Tuning a nanobody against a PadR family regulator

The starting design is a nanobody modelled against a PadR family transcriptional regulator from Actinotalea. Its three binding loops, CDR1 to CDR3, gather around a target helix, while framework residues reach that helix and a nearby loop. Every structure and outcome here comes from computation, with no affinity measured.

Target sequence: MGLADTSESLQRALLPVATLRLVAHAPQHGYALIAALRAAGFTKAQGGTLYPLLRAMEEDGLVASRWEVPATGPARKVFEATSRGLARSAADEDTIEESLRTVRRLGAPGGSTT

Starting nanobody, numbered sequentially along the chain: EVQLLESGGGLVQPGGSLRLSCAASGRISSIYLLAWFRQAPGKERELVSEIYRNGEINYADSVKGRFTISRDNSKNTLYLQMNSLKPEDTAVYYCNAVRIRGLLGSEYWGQGTLVTVSS

Folding the sequences together gives this model.
Amino acid sequence: MGLADTSESLQRALLPVATLRLVAHAPQHGYALIAALRAAGFTKAQGGTLYPLLRAMEEDGLVASRWEVPATGPARKVFEATSRGLARSAADEDTIEESLRTVRRLGAPGGSTT
Amino acid sequence: EVQLLESGGGLVQPGGSLRLSCAASGRISSIYLLAWFRQAPGKERELVSEIYRNGEINYADSVKGRFTISRDNSKNTLYLQMNSLKPEDTAVYYCNAVRIRGLLGSEYWGQGTLVTVSS
Repeated sequence: MGLADTSESLQRALLPVATLRLVAHAPQHGYALIAALRAAGFTKAQGGTLYPLLRAMEEDGLVASRWEVPATGPARKVFEATSRGLARSAADEDTIEESLRTVRRLGAPGGSTT
Repeated sequence: EVQLLESGGGLVQPGGSLRLSCAASGRISSIYLLAWFRQAPGKERELVSEIYRNGEINYADSVKGRFTISRDNSKNTLYLQMNSLKPEDTAVYYCNAVRIRGLLGSEYWGQGTLVTVSS
């Protein structure tokens, strides 16, 4: 058995961060959010994964939901970030940047073997 | 702006068939994702089937093997062929389209068409 594919592992680990970032950017309908994540390259985004994640985020106070009634069609649930969600999204971004810096430092040119 | 209009619903006996149509006002070939949802009385709306612009298709487990989603870009229409219908398939069926612009998906819904499966 080898290591899991890095791209797939990163997508799985980053899916919650990406979800929160999109919701923090603008209010999102859940189905449209799935489509936006897939179009951006998160090919494992799907209802069976994303709705439990959104529910957990709502329970943790990171997002809130409300019902929206469009001009046609059924009512739909809209998710938007709370103040705690905005703060968490910013913290997640900082964590990712520092992790990347750490990886780069380990492989920087001129690194010594001791 | 995308407008969607469903048709083809009605009353059918168990074991029967229906074909739903959804006419779109815009080019469906440019729509990222087209789907059928349904909502039974007293239940939450659920995804029935979806078709992506790249041709990928998914079905809810409850309808696999009985329902077939398709689209005809020349007629600008999405279809749902429903065979071997069961009373549990009774619901209002909704057409849905998602257009992607940058990081945002815009959703469009039809008004729904009622399917009743009853003896």

The target's Tyr31 is surrounded by the nanobody's Leu33, Phe37 and Val98, among others, and hydrogen-bonds to its Glu50. Further along the helix, target Ala35, Ala36 and Ala39 offer a nonpolar patch, and target Arg38 forms a salt bridge with nanobody Glu56. Each candidate below is compared with the working design, the best so far. Swaps are always in the nanobody.

The first candidate combines Tyr32 to Ile in CDR1 with Leu103 to Arg in CDR3, and is predicted to diminish binding. Tyr32 lies against target Ala35 and Ala39, and Leu103 against target Leu22. A charge beside that leucine may be costly, but the variant has no reliable pose, and either swap could be responsible.

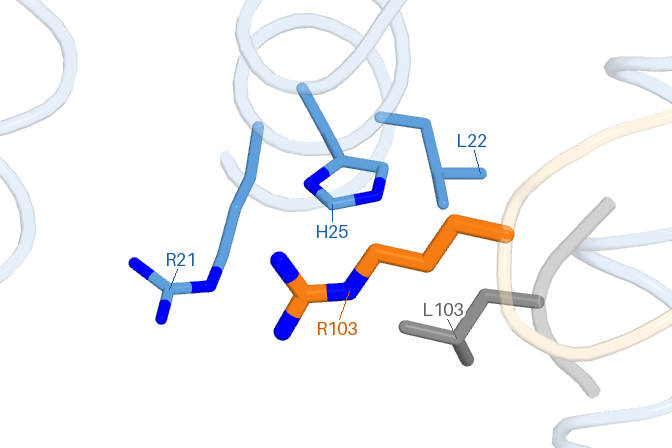
Leu103 to Arg near target Arg21, Leu22 and His25, with the old side chain gray, the new one orange and target residues blue. Only one of the repeated predictions is pictured each time, with dashes for its possible hydrogen bonds; the text follows the consensus of the predictions, so the two can differ.

Pairing Tyr32 to Arg with Leu33 to Tyr is expected to hurt. These CDR1 neighbors cover the target's alanine patch and Tyr31, respectively. Arginine could be repelled by target Arg38, and tyrosine could crowd target Tyr31, though the new arrangement is too uncertain to tell.

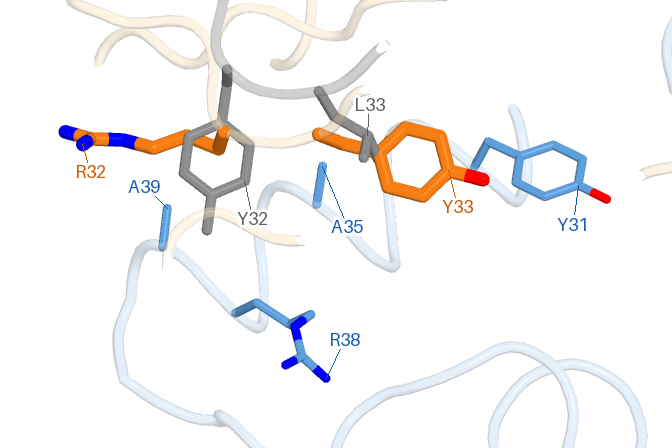
Tyr32 to Arg and Leu33 to Tyr, with target Tyr31, Ala35, Arg38 and Ala39.

Gly105 to Leu, in CDR3, is disfavored by the calculation. The glycine only grazes target Ala32 and Ala36, and the variant cannot be placed with confidence. Glycine takes little room and permits unusual backbone angles, so the loop may need either property here.

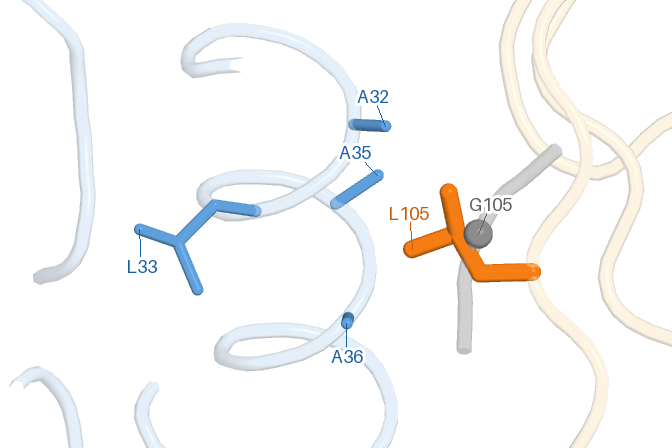
Gly105 to Leu, laid onto the earlier pose beside target Ala32, Leu33, Ala35 and Ala36.

Tyr32 to Gln with Leu104 to Ile is predicted to boost binding. Gln32 keeps contact with target Ala39 but leaves Ala35, while CDR3's Ile104 brushes target His25, Ala26 and Gln28 as lightly as leucine does. The backbone at nanobody positions 103 and 105 gains hydrogen bonds to target Gln28. Meanwhile, nanobody Arg45 and Tyr52 lose hydrogen bonds to target Ala75 and Arg38, respectively, and nanobody Leu47 leaves target Tyr31. Better seating of CDR3 may outweigh those losses, though neither swap can be credited alone. Both enter the working design.

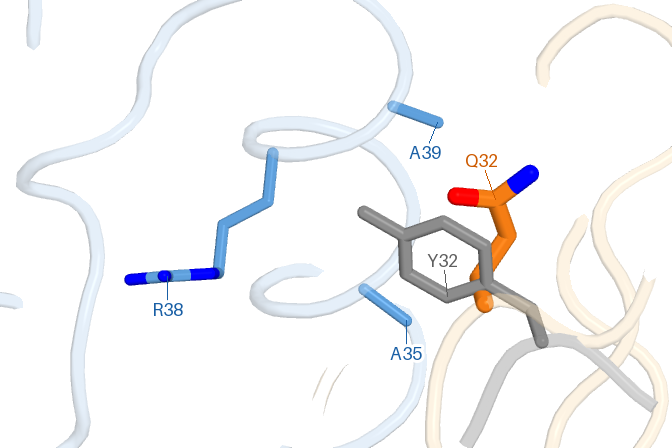
Tyr32 to Gln beside target Ala35, Arg38 and Ala39.

In CDR2, Tyr52 to Leu with Glu56 to Asp is predicted to be very damaging. Tyr52 rests against target Ile34 and Arg38, and Glu56 pairs with that arginine's charge. No dependable pose emerges, but removing the ring and shortening the acid could both loosen the hold on the arginine.

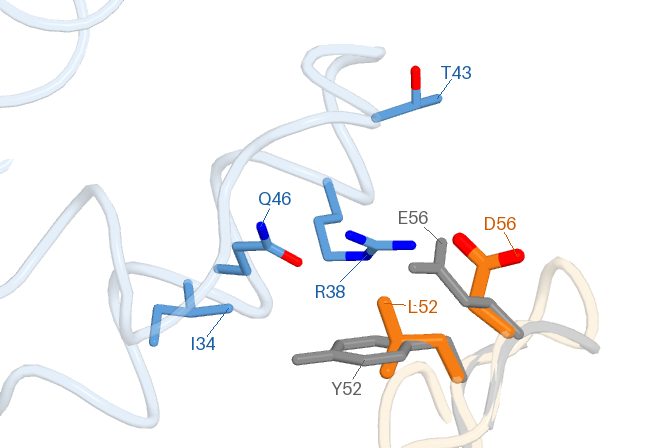
Tyr52 to Leu and Glu56 to Asp, overlaid on the earlier pose with target Ile34, Arg38, Thr43 and Gln46.

A candidate carrying Ile100 to Leu and Gly105 to Ile is strongly disfavored by the calculation. In CDR3, Ile100 covers the target's alanine patch, and the Gly105 backbone now bonds to target Gln28. The variant's placement is uncertain. Bulk at 105 is a suspect, given the earlier leucine, but the swap at 100 may contribute.

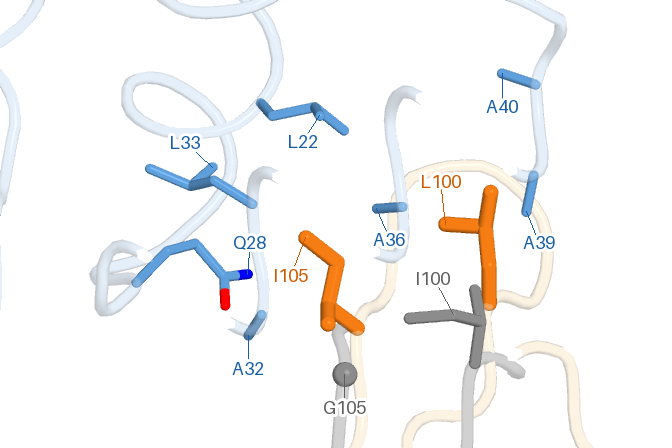
Gly105 to Ile and Ile100 to Leu, near target Gln28, Ala32, Ala36 and Ala39.

Leu33 to Arg, together with Asn54 to Glu in CDR2, is expected to hurt badly. Leu33 sits against target Tyr31 and Ala35, whereas Asn54 hardly reaches target Arg38. An acid might suit that arginine, but a charge in the nonpolar site at 33 could cost more. Without a trustworthy pose, this remains conjecture.

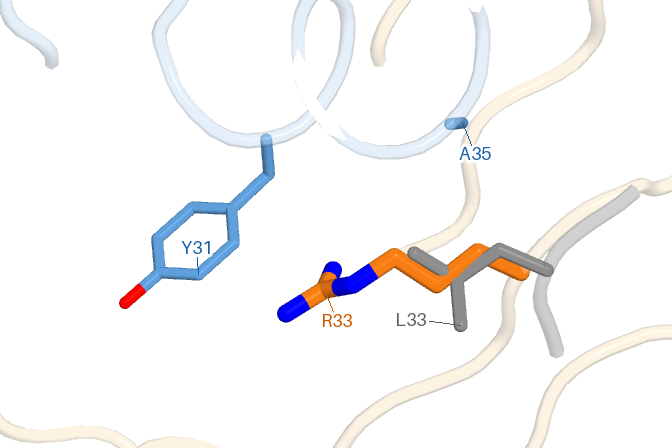
Leu33 to Arg beside target Tyr31 and Ala35.

On its own, Leu33 to Val is predicted to diminish binding sharply. The model no longer settles on an interface. Valine is nonpolar but one carbon smaller, so it may fail to fill the space against target Tyr31 and Ala35.

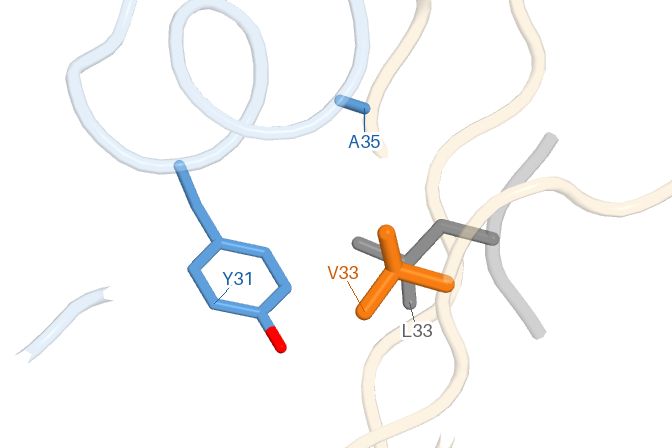
Leu33 to Val, with target Tyr31 and Ala35.

Ile104 to His is strongly disfavored by the calculation. Isoleucine makes only glancing contact with target His25, Ala26 and Gln28, and the variant's pose is unresolved, so the contacts do not explain a loss this large.

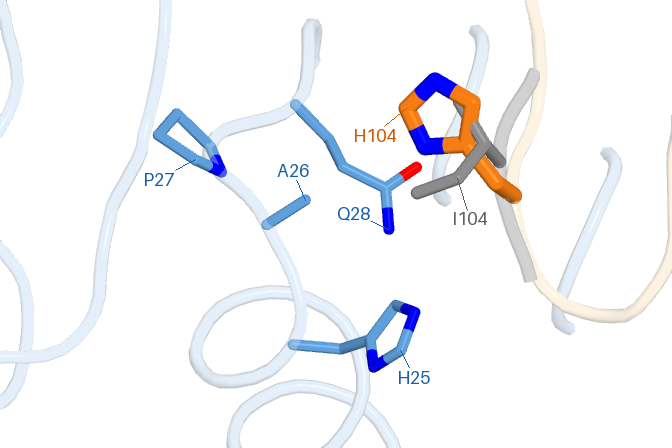
Ile104 to His near target His25, Ala26, Pro27 and Gln28.

Tried alone, Tyr52 to Leu is predicted to be very damaging. The ring's contacts with target Ile34 and Arg38 give way to an uncertain pose. This swap could thus account for the earlier CDR2 result by itself, perhaps because an aromatic face suits arginine's flat, charged end better than leucine does.

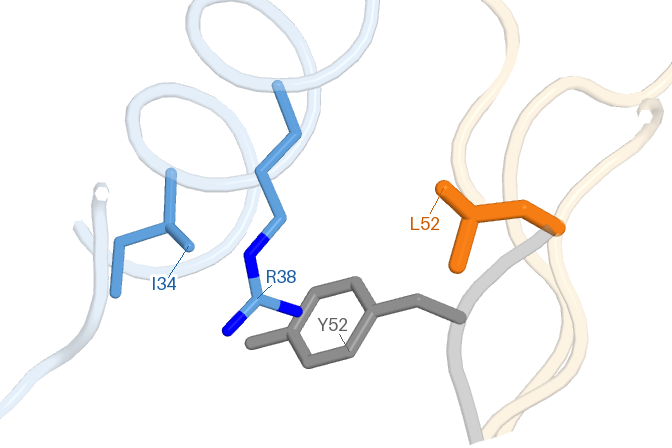
Tyr52 to Leu beside target Ile34 and Arg38.

Combining Glu50 to Met with Tyr52 to Gln is expected to hurt greatly. Methionine is a poor replacement for the acid that hydrogen-bonds to target Tyr31, and glutamine offers no ring to target Arg38. These CDR2 effects cannot be separated, and no credible pose results.

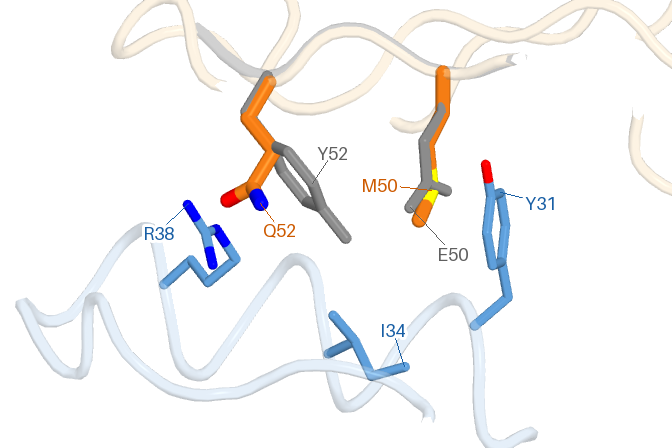
Tyr52 to Gln and Glu50 to Met, placed on the earlier pose with target Tyr31, Ile34 and Arg38.

The calculation strongly disfavors Glu56 to Gly with Leu103 to Phe. Glycine cannot form the salt bridge to target Arg38, and phenylalanine replaces a leucine lying against target Leu22 and His25. The pose is unreliable, and since losing the charge pair might suffice, the candidate says little about rings at 103.

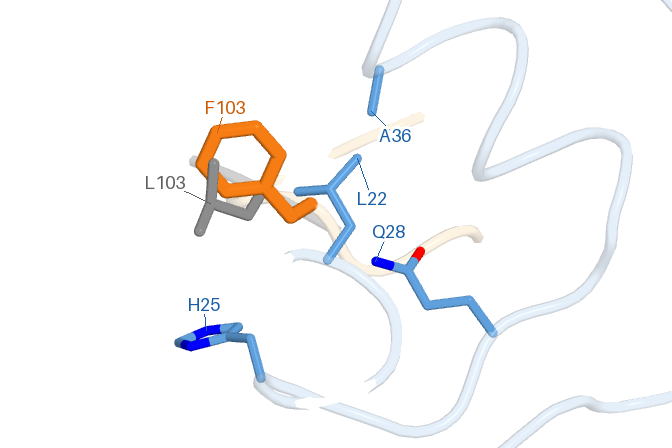
Leu103 to Phe among target Leu22, His25, Gln28 and Ala36.

Leu103 to Val is predicted to diminish binding severely. No convincing interface is found. The shorter side chain may not reach target Leu22 while the backbone holds its hydrogen bond to target Gln28.

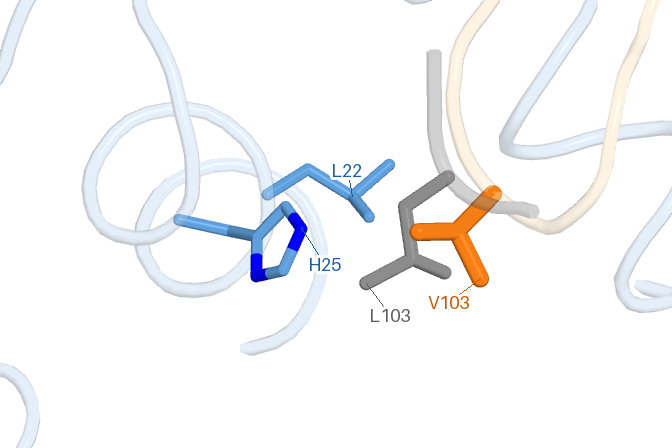
Leu103 to Val near target Leu22 and His25.

Ile100 to Leu returns alongside Gly105 to Phe, a pair predicted to be highly damaging. It alters both the cover over the target's alanines and the residue bonded to target Gln28, leaving the pose in doubt. The result fits a need for glycine at 105, while Leu100 remains untested alone.

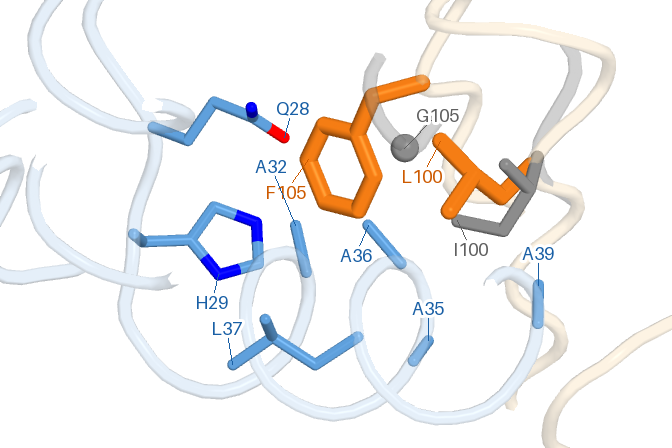
Ile100 to Leu and Gly105 to Phe, superposed on the earlier pose near target Gln28, Ala32, Ala35, Ala36 and Ala39.

Leu103 to Tyr is predicted to be advantageous. Tyrosine keeps the contact with target Leu22 and the backbone bond to Gln28, but gives up packing with His25. Nanobody Gly102 gains a backbone hydrogen bond to that histidine, and Ile104 settles against target Ala26. The ring may help position the whole loop tip, and it joins the working design.

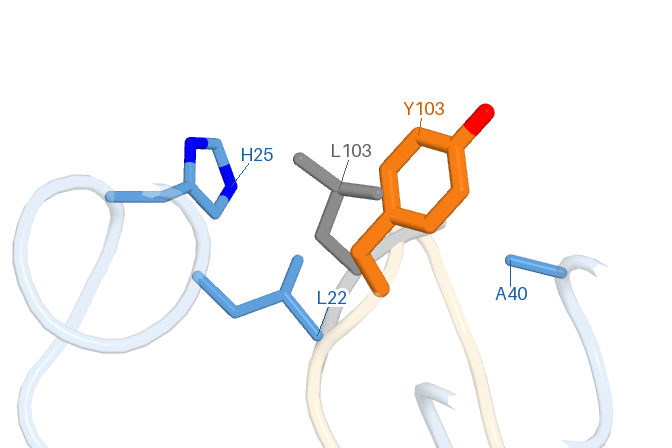
Leu103 to Tyr, with target Leu22, His25 and Ala40.

Ile100 to Val is expected to help. Valine still covers target Ala35, Ala36 and Ala39, while nanobody Tyr52 gains contact with target Ile34, and Ile104 with target Gln28. A smaller side chain plausibly lets the nanobody sit closer to this shallow patch. The swap is carried forward.

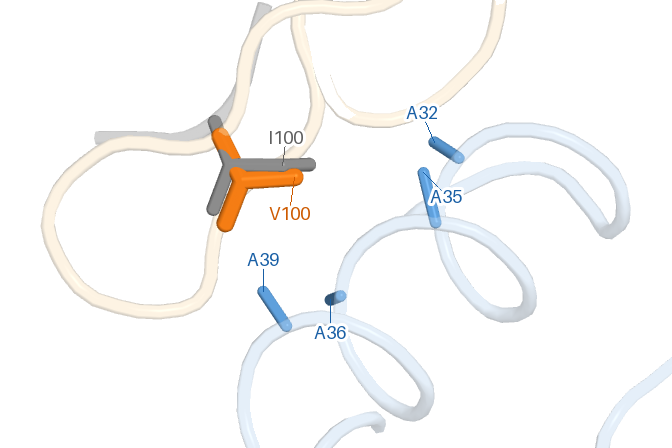
Ile100 to Val over target Ala32, Ala35, Ala36 and Ala39.

Leu33 to Ile with Tyr103 to His is favored by the calculation. Ile33 retains target Tyr31 and Ala35, and His103 retains target Leu22 and the backbone bond to Gln28, while nanobody Tyr52 loses touch with target Ile34. Unlike valine, isoleucine preserves leucine's volume, but the contacts explain neither the gain nor which swap supplies it. Both pass into the working design.

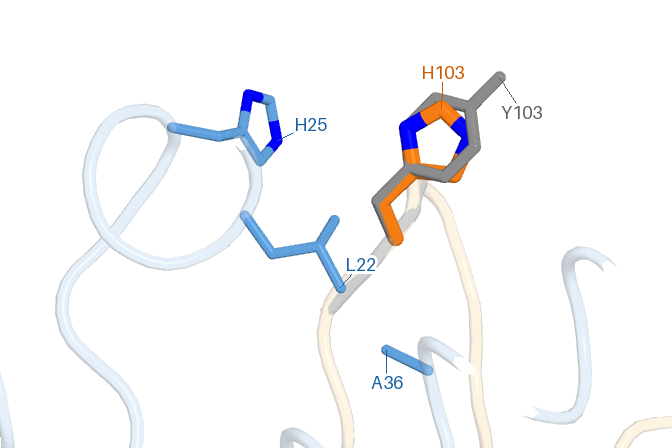
Tyr103 to His beside target Leu22, His25 and Ala36.

Val98 to Ile in CDR3, with His103 to Tyr, is predicted to be tolerated, leaving binding about the same. Ile98 adds target Ala32 to valine's contacts with Tyr31 and Ala35, and position 103 keeps its partners. Nanobody Gln32 also meets target Arg38, and Glu107 hydrogen-bonds to target His29. Extra contacts need not mean better predicted binding, and the working design stays unchanged.

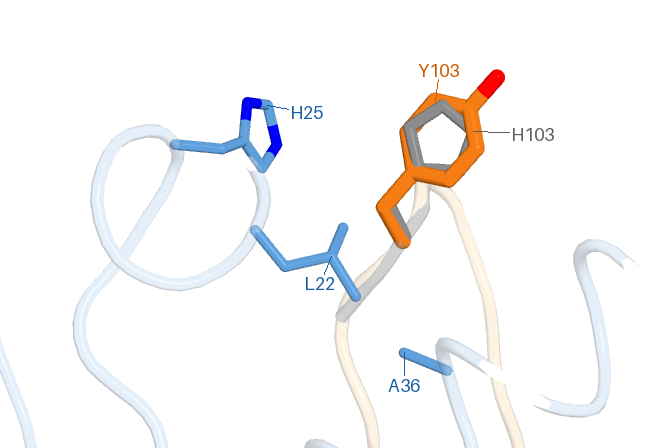
His103 to Tyr near target Leu22, His25 and Ala36.

The best design overall carries Tyr32 to Gln, Leu33 to Ile, Ile100 to Val, Leu103 to His and Leu104 to Ile. It is predicted to bind far better than the start, with a confidently modelled interface.

Final nanobody: EVQLLESGGGLVQPGGSLRLSCAASGRISSIQILAWFRQAPGKERELVSEIYRNGEINYADSVKGRFTISRDNSKNTLYLQMNSLKPEDTAVYYCNAVRVRGHIGSEYWGQGTLVTVSS

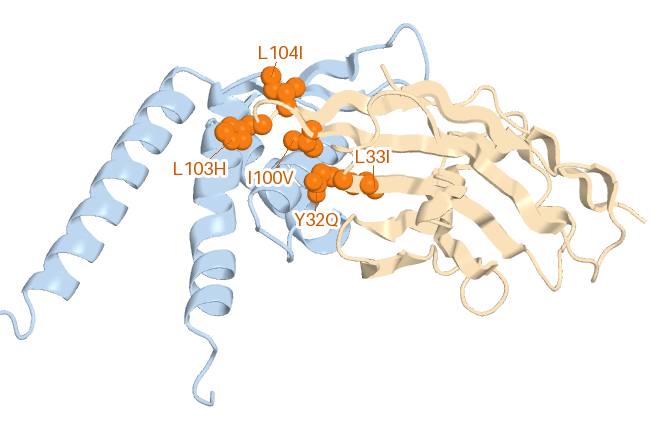
The whole final complex, with the target pale blue, the nanobody pale orange and side chains that differ from the start as orange spheres.

The predictions favor a binder that encloses target Tyr31 with nonpolar side chains and offers it a hydrogen bond from Glu50. Nanobody position 33 suits leucine or isoleucine, and 98 accepts valine or isoleucine. The target's alanine patch favors a compact valine at 100, with glutamine at 32 along its edge. Target Arg38 is best served by keeping the nanobody's aromatic Tyr52 and acidic Glu56.

At the CDR3 tip, the predictions favor histidine or tyrosine at 103 against target Leu22, isoleucine at 104 and glycine at 105, with backbone hydrogen bonds to target His25 and Gln28. Nanobody Glu107 pairs with target Arg76, and framework Arg45 and Trp109 rest on target Pro74, though these positions go untested. The clearest things to avoid, by the calculation, are valine at 33 or 103, histidine at 104, bulk at 105 and loss of the ring at 52.